# Changes to an antibody Fv directed at a PfkB domain-containing protein

The target was a carbohydrate kinase PfkB domain-containing protein.

Target sequence, possibly one domain of the protein: MIANEGEIRDISDIDEPEQAACWLLARGPEWVVVTLGARGALLVRADQAVHLPALPAVAADTSGAGDVF

Starting Fv, with VH and VL each numbered sequentially: VH: QVQLQESGPGLVKPSETLSLTCTVSGGIISSDNYSWIRQPPGKGLEWIGYILFLRLTKYNPSLKSRVTISVDTAKNQFSLNLNSVTAADTAVYYCAREAPIRLDGGITLHGMDVWGQGTPVTVSS VL: DIVMTQSPLSLPVTPGEPASMSCRSSQSLLFSNGKSYLDWYLQKPGQSPQLLIYLASNRFSGVSDRFSGSGSGTNFTLKISRVEAEDVGVYYCMQSLRDPYTFGPGTKVDIK

Structure prediction before any mutation:
């Protein structure tokens, strides 16, 4: 499950992204990714939450470029 | 299988803190979700709050900020603190487990599938 | 808060006959995954609540097939095809879609 902050807030009616992801996690998916724009992403699973930084533009350029996520 | 047992004092004086513990046996208090529920004498059930995935807590707004739920994973326990109690807090207190549903063939159960037997608490001088 | 109502509040029954009760919510309990987050619990006299039905219509493990749940969104029904003496107690519906979780007032089932 992947959603941005606005989408997961709308689905869950919870403002804080990790809490919103935990709420959704209880309703089916094994993991939730909340995209945070330039701040990267939050990966939430039953056992942990991990903040993933955005990929550097230089690294994305050397890979032939695609979405950071 | 998994069993829950509430423990704590049955009598608490007004204005003091009610402290209850739920002991989990037959399983590990890990990624499951847990709730506290209460039932005043002769009345219906009231959800107090939950802890999700050992990380995040939510509480019934009707209890305002008087409630705290915490976990001690080493003891396989979770606890309820309710501050500044009054006679209105007299109830039977239950702990319960809520199993999450998994879409990809994991757990397909939802709801509070395991309950403790309940512990009566009286708030009186 | 989502307000839950139940009807009737008291349901006298005769063993061997069917029984039916309803639950309504002030907001839809239907989530985007197609499931309605409405559960049914039975509290027998002197006992803790026990789960009967989850997500509107799924019978919990070990629950007799005499019990069935139906409905979606805001209107839900619990049916007992043939009442037995051990079915006596208070039946609560509860929504678990939004915080705070809320229970209905209960339907008390008694033998006539």
């Amino acid at each position: 499950m992947i959603a941005n902050e606005g989408e997961i807030r709308d689905i869950s009616d919870i403002d804080e992204p990790e809490q919103a992801a935990c709420w959704l996690l209880a309703r089916g998916p094994e993991w939730v990714v909340v995209t945070l724009g330039a701040r990267g992403a939050l990966l939430v699973r039953a056992d942990q939450a991990v903040h993933l930084p955005a990929l550097p533009a230089v690294a994305a350029d050397t890979s032939g470029a695609g979405d950071v996520f | 299988q998994v069993q829950l047992q509430e423990s704590g004092p049955g009598l608490v004086k007004p204005s003091e803190t009610l402290s209850l513990t739920c002991t989990v046996s037959g399983g590990i208090i890990s990624s499951d979700n847990y709730s506290w529920i209460r039932q005043p004498p002769g009345k219906g059930l009231e959800w107090i709050g939950y802890i999700l995935f050992l990380r995040l807590t939510k509480y019934n707004p009707s209890l305002k900020s008087r409630v705290t739920i915490s976990v001690d994973t080493a003891k396989n326990q979770f606890s309820l603190n309710l501050n500044s109690v009054t006679a209105a807090d007299t109830a039977v207190y239950y702990c319960a487990r809520e199993a999450p549903i998994r879409l990809d063939g994991g757990i397909t159960l939802h709801g509070m599938d395991v309950w403790g037997q309940g512990t009566p608490v009286t708030v009186s001088s | 808060d989502i307000v839950m109502t139940q009807s009737p509040l008291s349901l006298p029954v005769t063993p061997g006959e069917p029984a039916s009760m309803s639950c309504r919510s002030s907001q839809s309990l239907l989530f985007s995954n197609g499931k309605s987050y409405l559960d049914w619990y039975l509290q027998k006299p002197g006992q803790s609540p026990q789960l009967l039905i989850y997500l509107a219509s799924n019978r919990f493990s070990g629950v007799s097939d005499r019990f069935s749940g139906s409905g979606s969104g805001t209107n839900f029904t619990l049916k007992i095809s043939r009442v037995e003496a051990e079915d006596v107690g208070v039946y609560y519906c509860m929504q678990s879609l939004r915080d705070p979780y809320t229970f209905g007032p209960g339907t008390k089932v008694d033998i006539k």

All structures and binding effects described here were computed, not measured.

## VH R55W/H110L

When introduced into the starting Fv, VH R55W/H110L greatly impaired predicted binding. VH R55, in CDR-H2, had formed a salt bridge with target E18, hydrogen-bonded to the target backbone at R45 and A46, and rested against Q48. Uncharged tryptophan could not reproduce that network, a likely cause of the loss, since VH H110 had no persistent target contact. The mutant could not be placed reliably, and the starting Fv remained the working design.

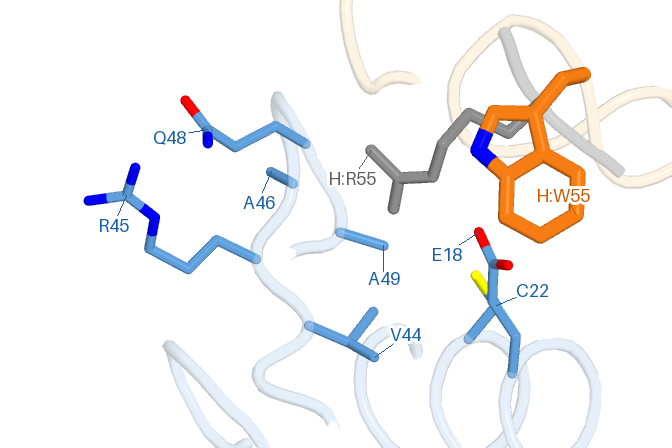
VH R55W near target E18, R45, A46 and Q48, with the old side chain gray, the new one orange and target residues blue. Throughout, dashed lines are the polar contacts of just the one model drawn; the text follows the consensus of the predictions, so the two can differ.

## VH P100R/I107Y

The outcome of VH P100R/I107Y was a gain in predicted binding. Neither CDR-H3 position had previously held a stable contact. VH Y107 now made a main-chain hydrogen bond with target G28 and lay against E30, while VH R100 grazed target A46. Engaging the target's G28–E30 loop plausibly helped, and both changes entered the working design.

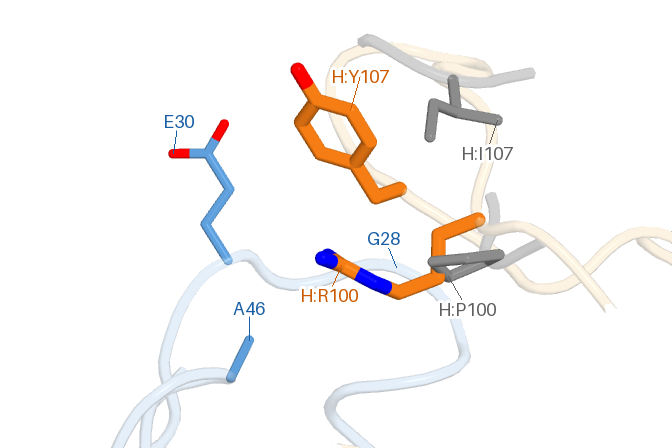
VH P100R/I107Y near target G28, E30 and A46.

## VH F53Y/VL L97Y

VH F53Y/VL L97Y was predicted to lower affinity. VH Y53 kept the phenylalanine's packing against target C22, L25, A26 and A46 and added hydrogen bonds to the target backbone. However, VL Y97 lost the leucine's packing against target W23, and its backbone bond moved to R27. VL R98 also left target W23, and VH Y107 left target E30. The lost packing may have outweighed the new bonds.

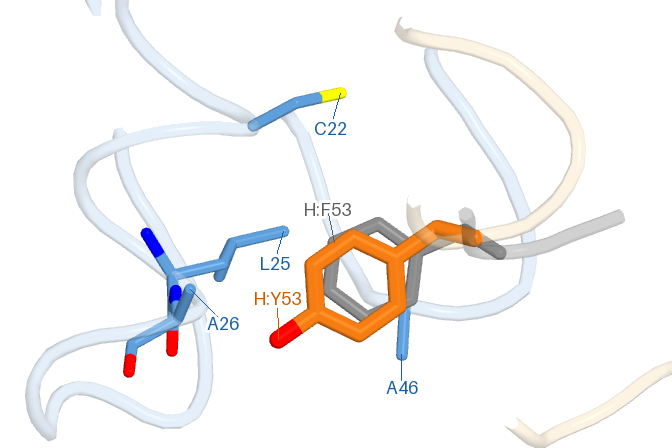
VH F53Y near target C22, L25, A26 and A46.

## VH R55Y/VL N33T

When VH R55Y/VL N33T was introduced into the working design, modelled binding was weakened. Tyrosine removed the charge facing target E18, and threonine replaced an amide that had bonded to the target R27 backbone. Either could have mattered, but the mutant's binding mode was uncertain.

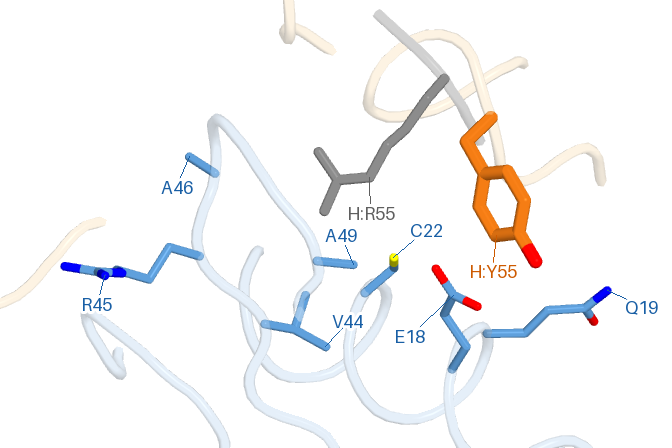
VH R55Y near target E18, C22, R45 and A46.

## VH L52A/VL Y37A

In this binder, VH L52A/VL Y37A severely impaired predicted binding. VL Y37 had lain against target R27, and VH L52 had lightly touched target C22 and A26. No dependable complex emerged, but shortening both to methyl groups presumably left gaps around the end of the target helix.

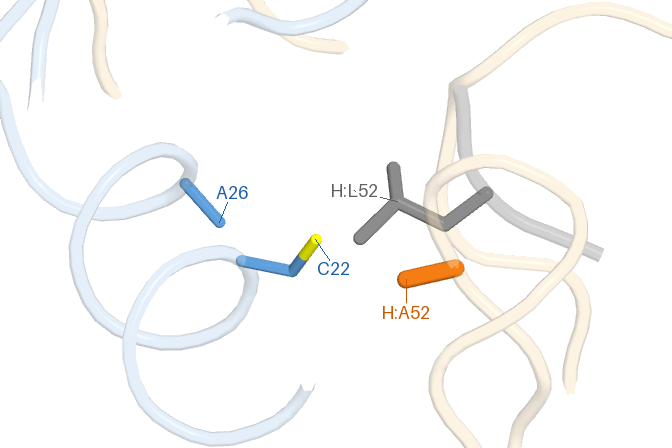
VH L52A near target C22 and A26.

## VH R55K/K58T/VL R98P

The outcome of VH R55K/K58T/VL R98P was a large predicted loss, with the new contacts unresolved. Lysine kept the charge of VH R55 but lacked its branched set of hydrogen-bond donors. Threonine was probably too short to maintain the VH K58 bond to target Q19, and proline could not replace the VL R98 bonds to the target backbone at I11 and S12.

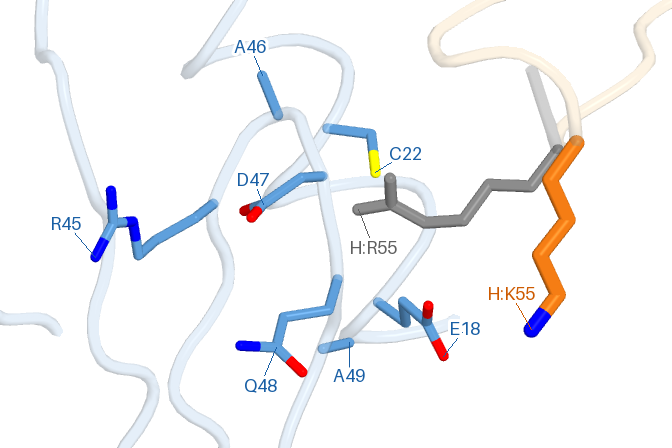
VH R55K near target E18, R45, A46 and Q48.

## VH Y107H/VL R98T

For VH Y107H/VL R98T, the prediction was a loss in affinity. VH H107 preserved the tyrosine's contacts and added a hydrogen bond to target E30. VL T98, however, gave up target I11, S12 and W23, and neighbouring VL L97 also lost W23. This suggested that CDR-L3 had loosened its hold.

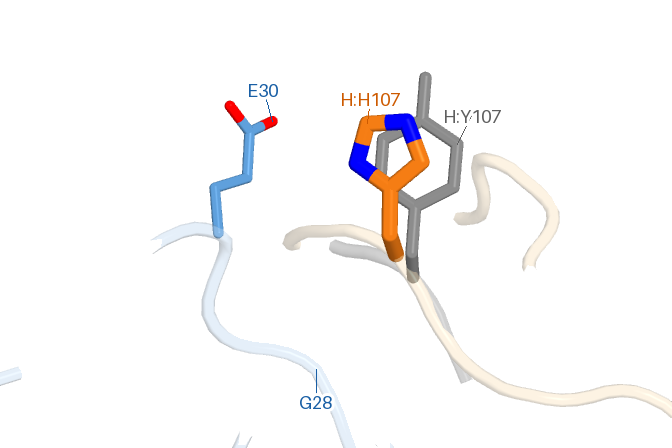
VH Y107H near target G28 and E30.

## VH R55Y/VL R98L

With VH R55Y/VL R98L in the working design, computed binding was greatly weakened. Both arginines had donated hydrogen bonds to target backbone, and VH R55 had also paired with target E18. Losing two separate polar anchors was a plausible cause, although no trustworthy structure was available to confirm it.

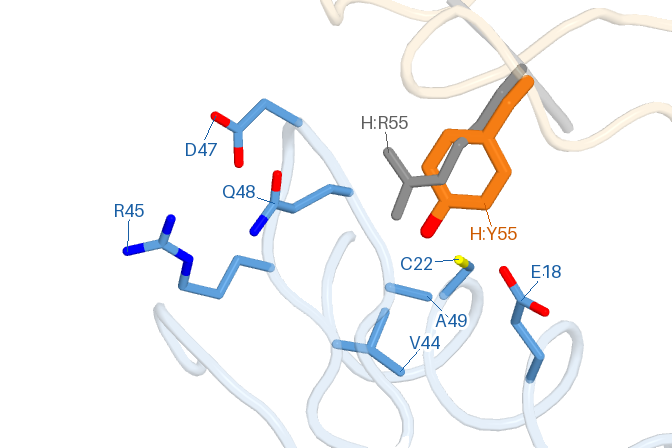
VH R55Y near target E18, C22, R45 and Q48.

## VL F31A/Y101D

Introducing VL F31A/Y101D sharply impaired predicted binding and left the Fv's placement unclear. The VL F31 ring, in CDR-L1, had contacted target I11, W23, L24 and R27, a largely hydrophobic patch that alanine could hardly cover. Aspartate also replaced a second ring, VL Y101, which had just reached target R27.

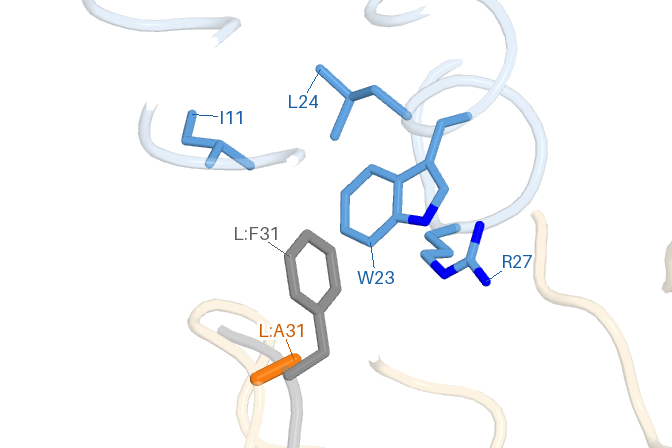
VL F31A near target I11, W23, L24 and R27.

## VH T108P/VL R98T

VH T108P/VL R98T resulted in a loss of modelled binding. VH P108 settled against target G28, but adjacent VH Y107 lost both target G28 and E30, perhaps because proline constrained the loop. VL T98 exchanged the arginine's bonds and packing for a marginal contact with target R27.

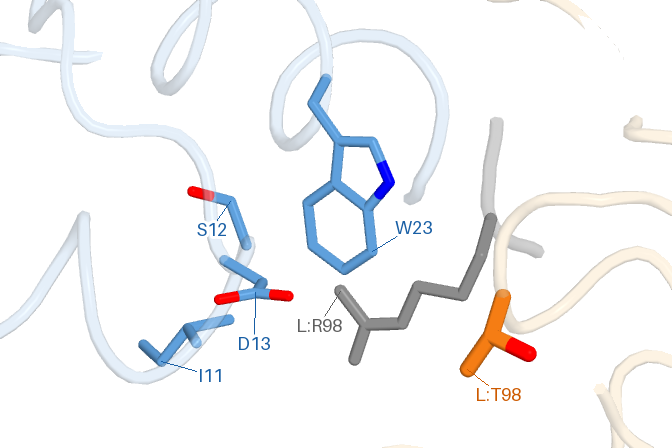
VL R98T near target I11, S12, D13 and W23.

## VH L56V/VL R98L

VH L56V/VL R98L was expected to make no real difference to affinity, and it was not carried forward. VH V56 met target Q19 and C22 as leucine had. VL L98 lost the arginine's hydrogen bonds but packed against target S12 and W23. Comparison with the threonine mutants suggested that covering W23 mattered more than charge here.

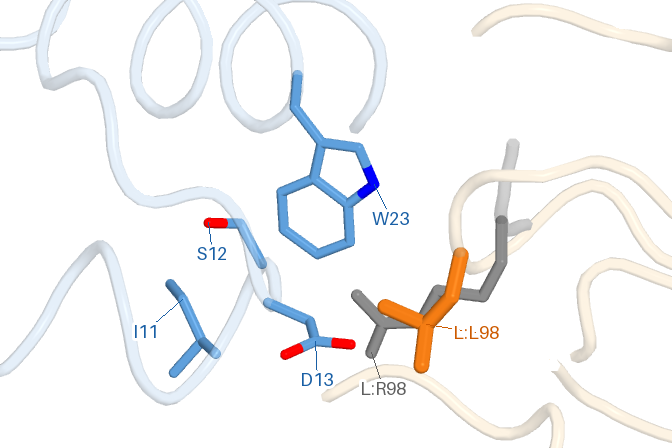
VL R98L near target I11, S12, D13 and W23.

## VH S31T/VL F31V

When VH S31T/VL F31V was introduced, predicted binding was much weakened, and no convincing binding mode was found. VH S31 had only skimmed target A46. The likelier cause was valine at VL position 31, hydrophobic but probably too small to span target I11, W23, L24 and R27.

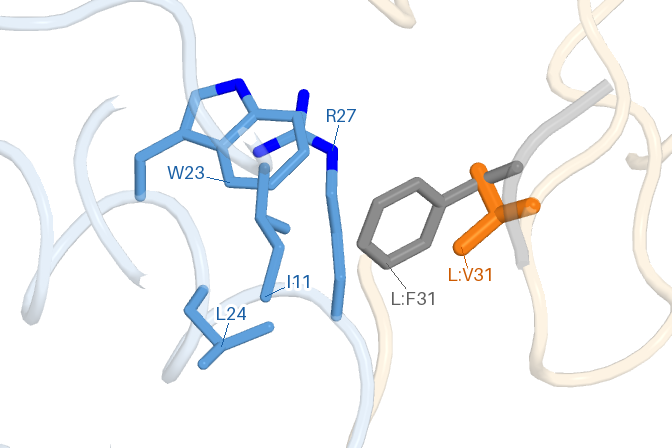
VL F31V near target I11, W23, L24 and R27.

## VH S31T/T108Y/VL N33G

In this binder, VH S31T/T108Y/VL N33G improved predicted binding. Two glancing contacts became firmer: VH T31 packed against target A46, and the larger VH Y108 against target R27 and G28. VL G33 gave up the asparagine's bond to the target R27 backbone. The added packing may have outweighed this, and all three changes joined the working design.

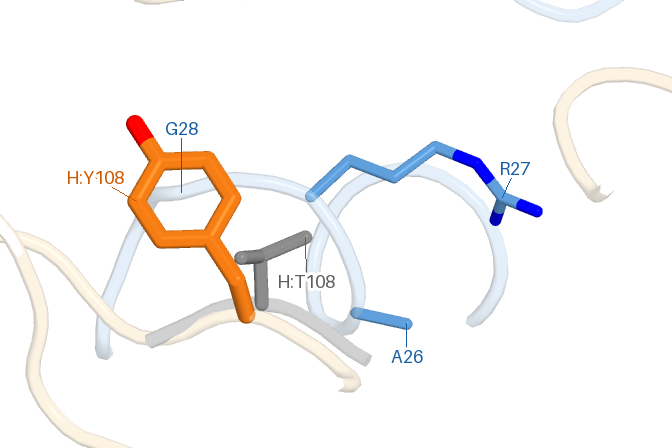
VH T108Y near target A26, R27 and G28.

## VL G33N/L97V/Y101D

The outcome of VL G33N/L97V/Y101D was a predicted loss of binding. VL N33 regained its bond to target R27, but VL V97 lost the leucine's backbone bonds to target W23 and R27, and VL D101 made no lasting contact. Hydrogen bonds from VL R98 and VH K58 also disappeared, consistent with a disturbance spreading from CDR-L3.

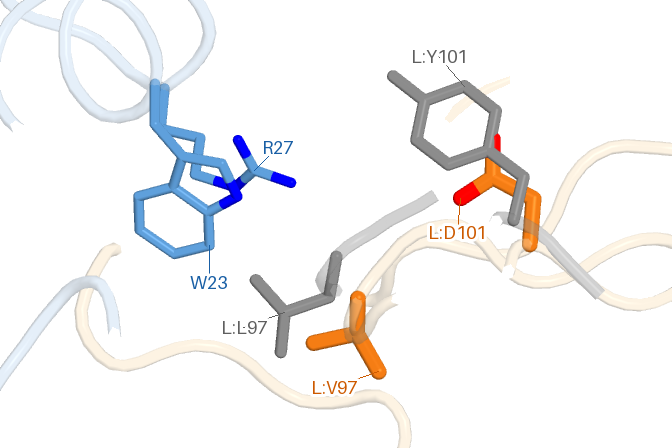
VL L97V/Y101D near target W23 and R27.

## VL Y37I/L97P

For VL Y37I/L97P, the computed result was lower affinity. VL I37 still met target R27, and VL P97 kept a backbone bond to it, but proline lost both the bond and the packing to target W23. VH T31, R55 and K58 each lost a contact too, suggesting a shifted fit.

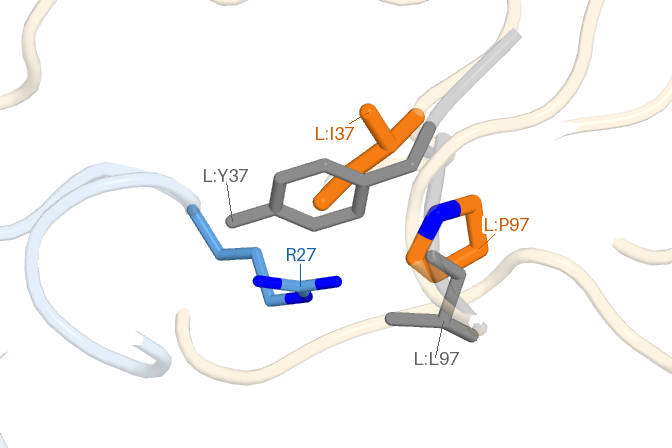
VL Y37I/L97P near target R27.

## VH R100P/Y107H/VL F31L

When VH R100P/Y107H/VL F31L was placed in the working design, predicted binding was weakened. VH R100 had by then formed hydrogen bonds to the target backbone at L25 and P29, which proline could not donate. VH H107 lost target G28 and E30, while VL L31 kept target W23 and R27 but lost I11 and L24. Any of these could have contributed.

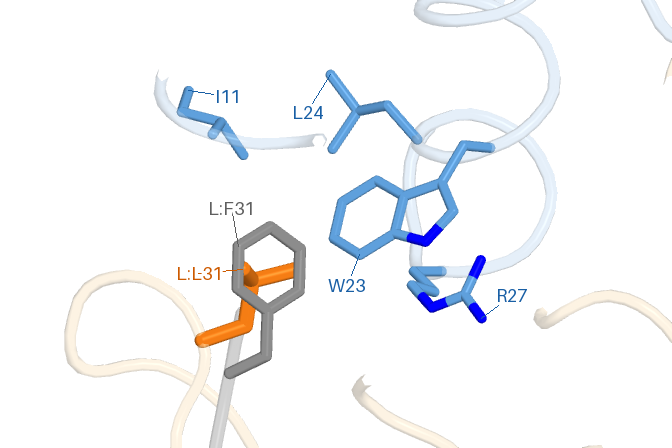
VL F31L near target I11, W23, L24 and R27.

## VH A99E/VL L97V

Introducing VH A99E/VL L97V improved predicted binding, and both changes were kept. VH position 99 had no stable target contact before or after, and VL V97 lost target W23, retaining only the backbone bond to R27. Elsewhere, VH T31, R55 and L56 gained packing against target D47, C22 and W23, respectively, while bonds to target Q19 and S12 were lost. These contacts did not clearly explain the gain.

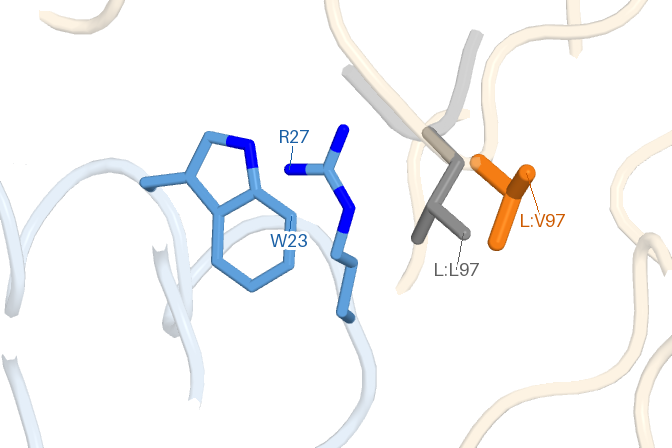
VL L97V near target W23 and R27.

## VH S31T/A99E/P100R/I107Y/T108Y/VL N33G/L97V

This mutant was the best design overall. Its predicted binding was far better than that of the starting Fv, although its interface was modelled with only moderate confidence.

Final sequence: VH: QVQLQESGPGLVKPSETLSLTCTVSGGIISTDNYSWIRQPPGKGLEWIGYILFLRLTKYNPSLKSRVTISVDTAKNQFSLNLNSVTAADTAVYYCAREERIRLDGGYYLHGMDVWGQGTPVTVSS VL: DIVMTQSPLSLPVTPGEPASMSCRSSQSLLFSGGKSYLDWYLQKPGQSPQLLIYLASNRFSGVSDRFSGSGSGTNFTLKISRVEAEDVGVYYCMQSVRDPYTFGPGTKVDIK

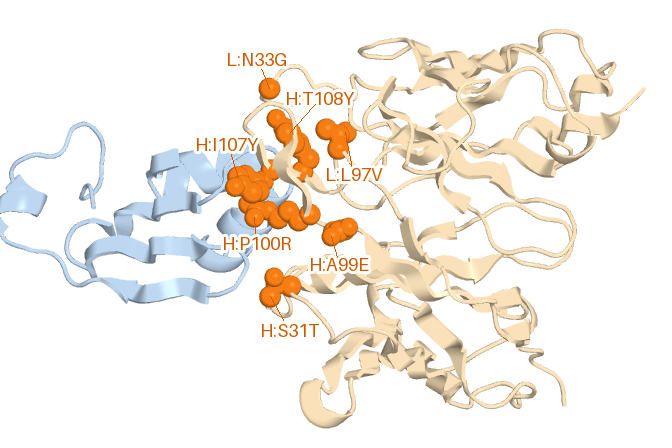
The whole final complex, with the target pale blue, the binder pale orange and side chains differing from the start as orange spheres.

The predictions favored hydrophobic cover for the target's C22–A26 helical stretch, supplied by phenylalanines at VH 53 and VL 31 and by leucine or valine at VH 56. Around it, they favored arginine at VH 55, pairing with target E18 and bonding to backbone, and a long side chain, arginine or leucine, at VL 98 against target W23. The target's R27–E30 loop was best served by VH R100, Y107 and Y108, together with VL Y37 and the backbone of VL 96 and 97.

No change was tested alone, so these preferences remained inferences. Every mutant that replaced VH R55, VL F31 or VL Y37 had weaker predicted binding, as did every one that introduced proline into a CDR3, threonine at VL 98 or aspartate at VL 101. The predictions also disfavored mutants that gained a hydrogen bond while CDR-L3 lost its packing against target W23.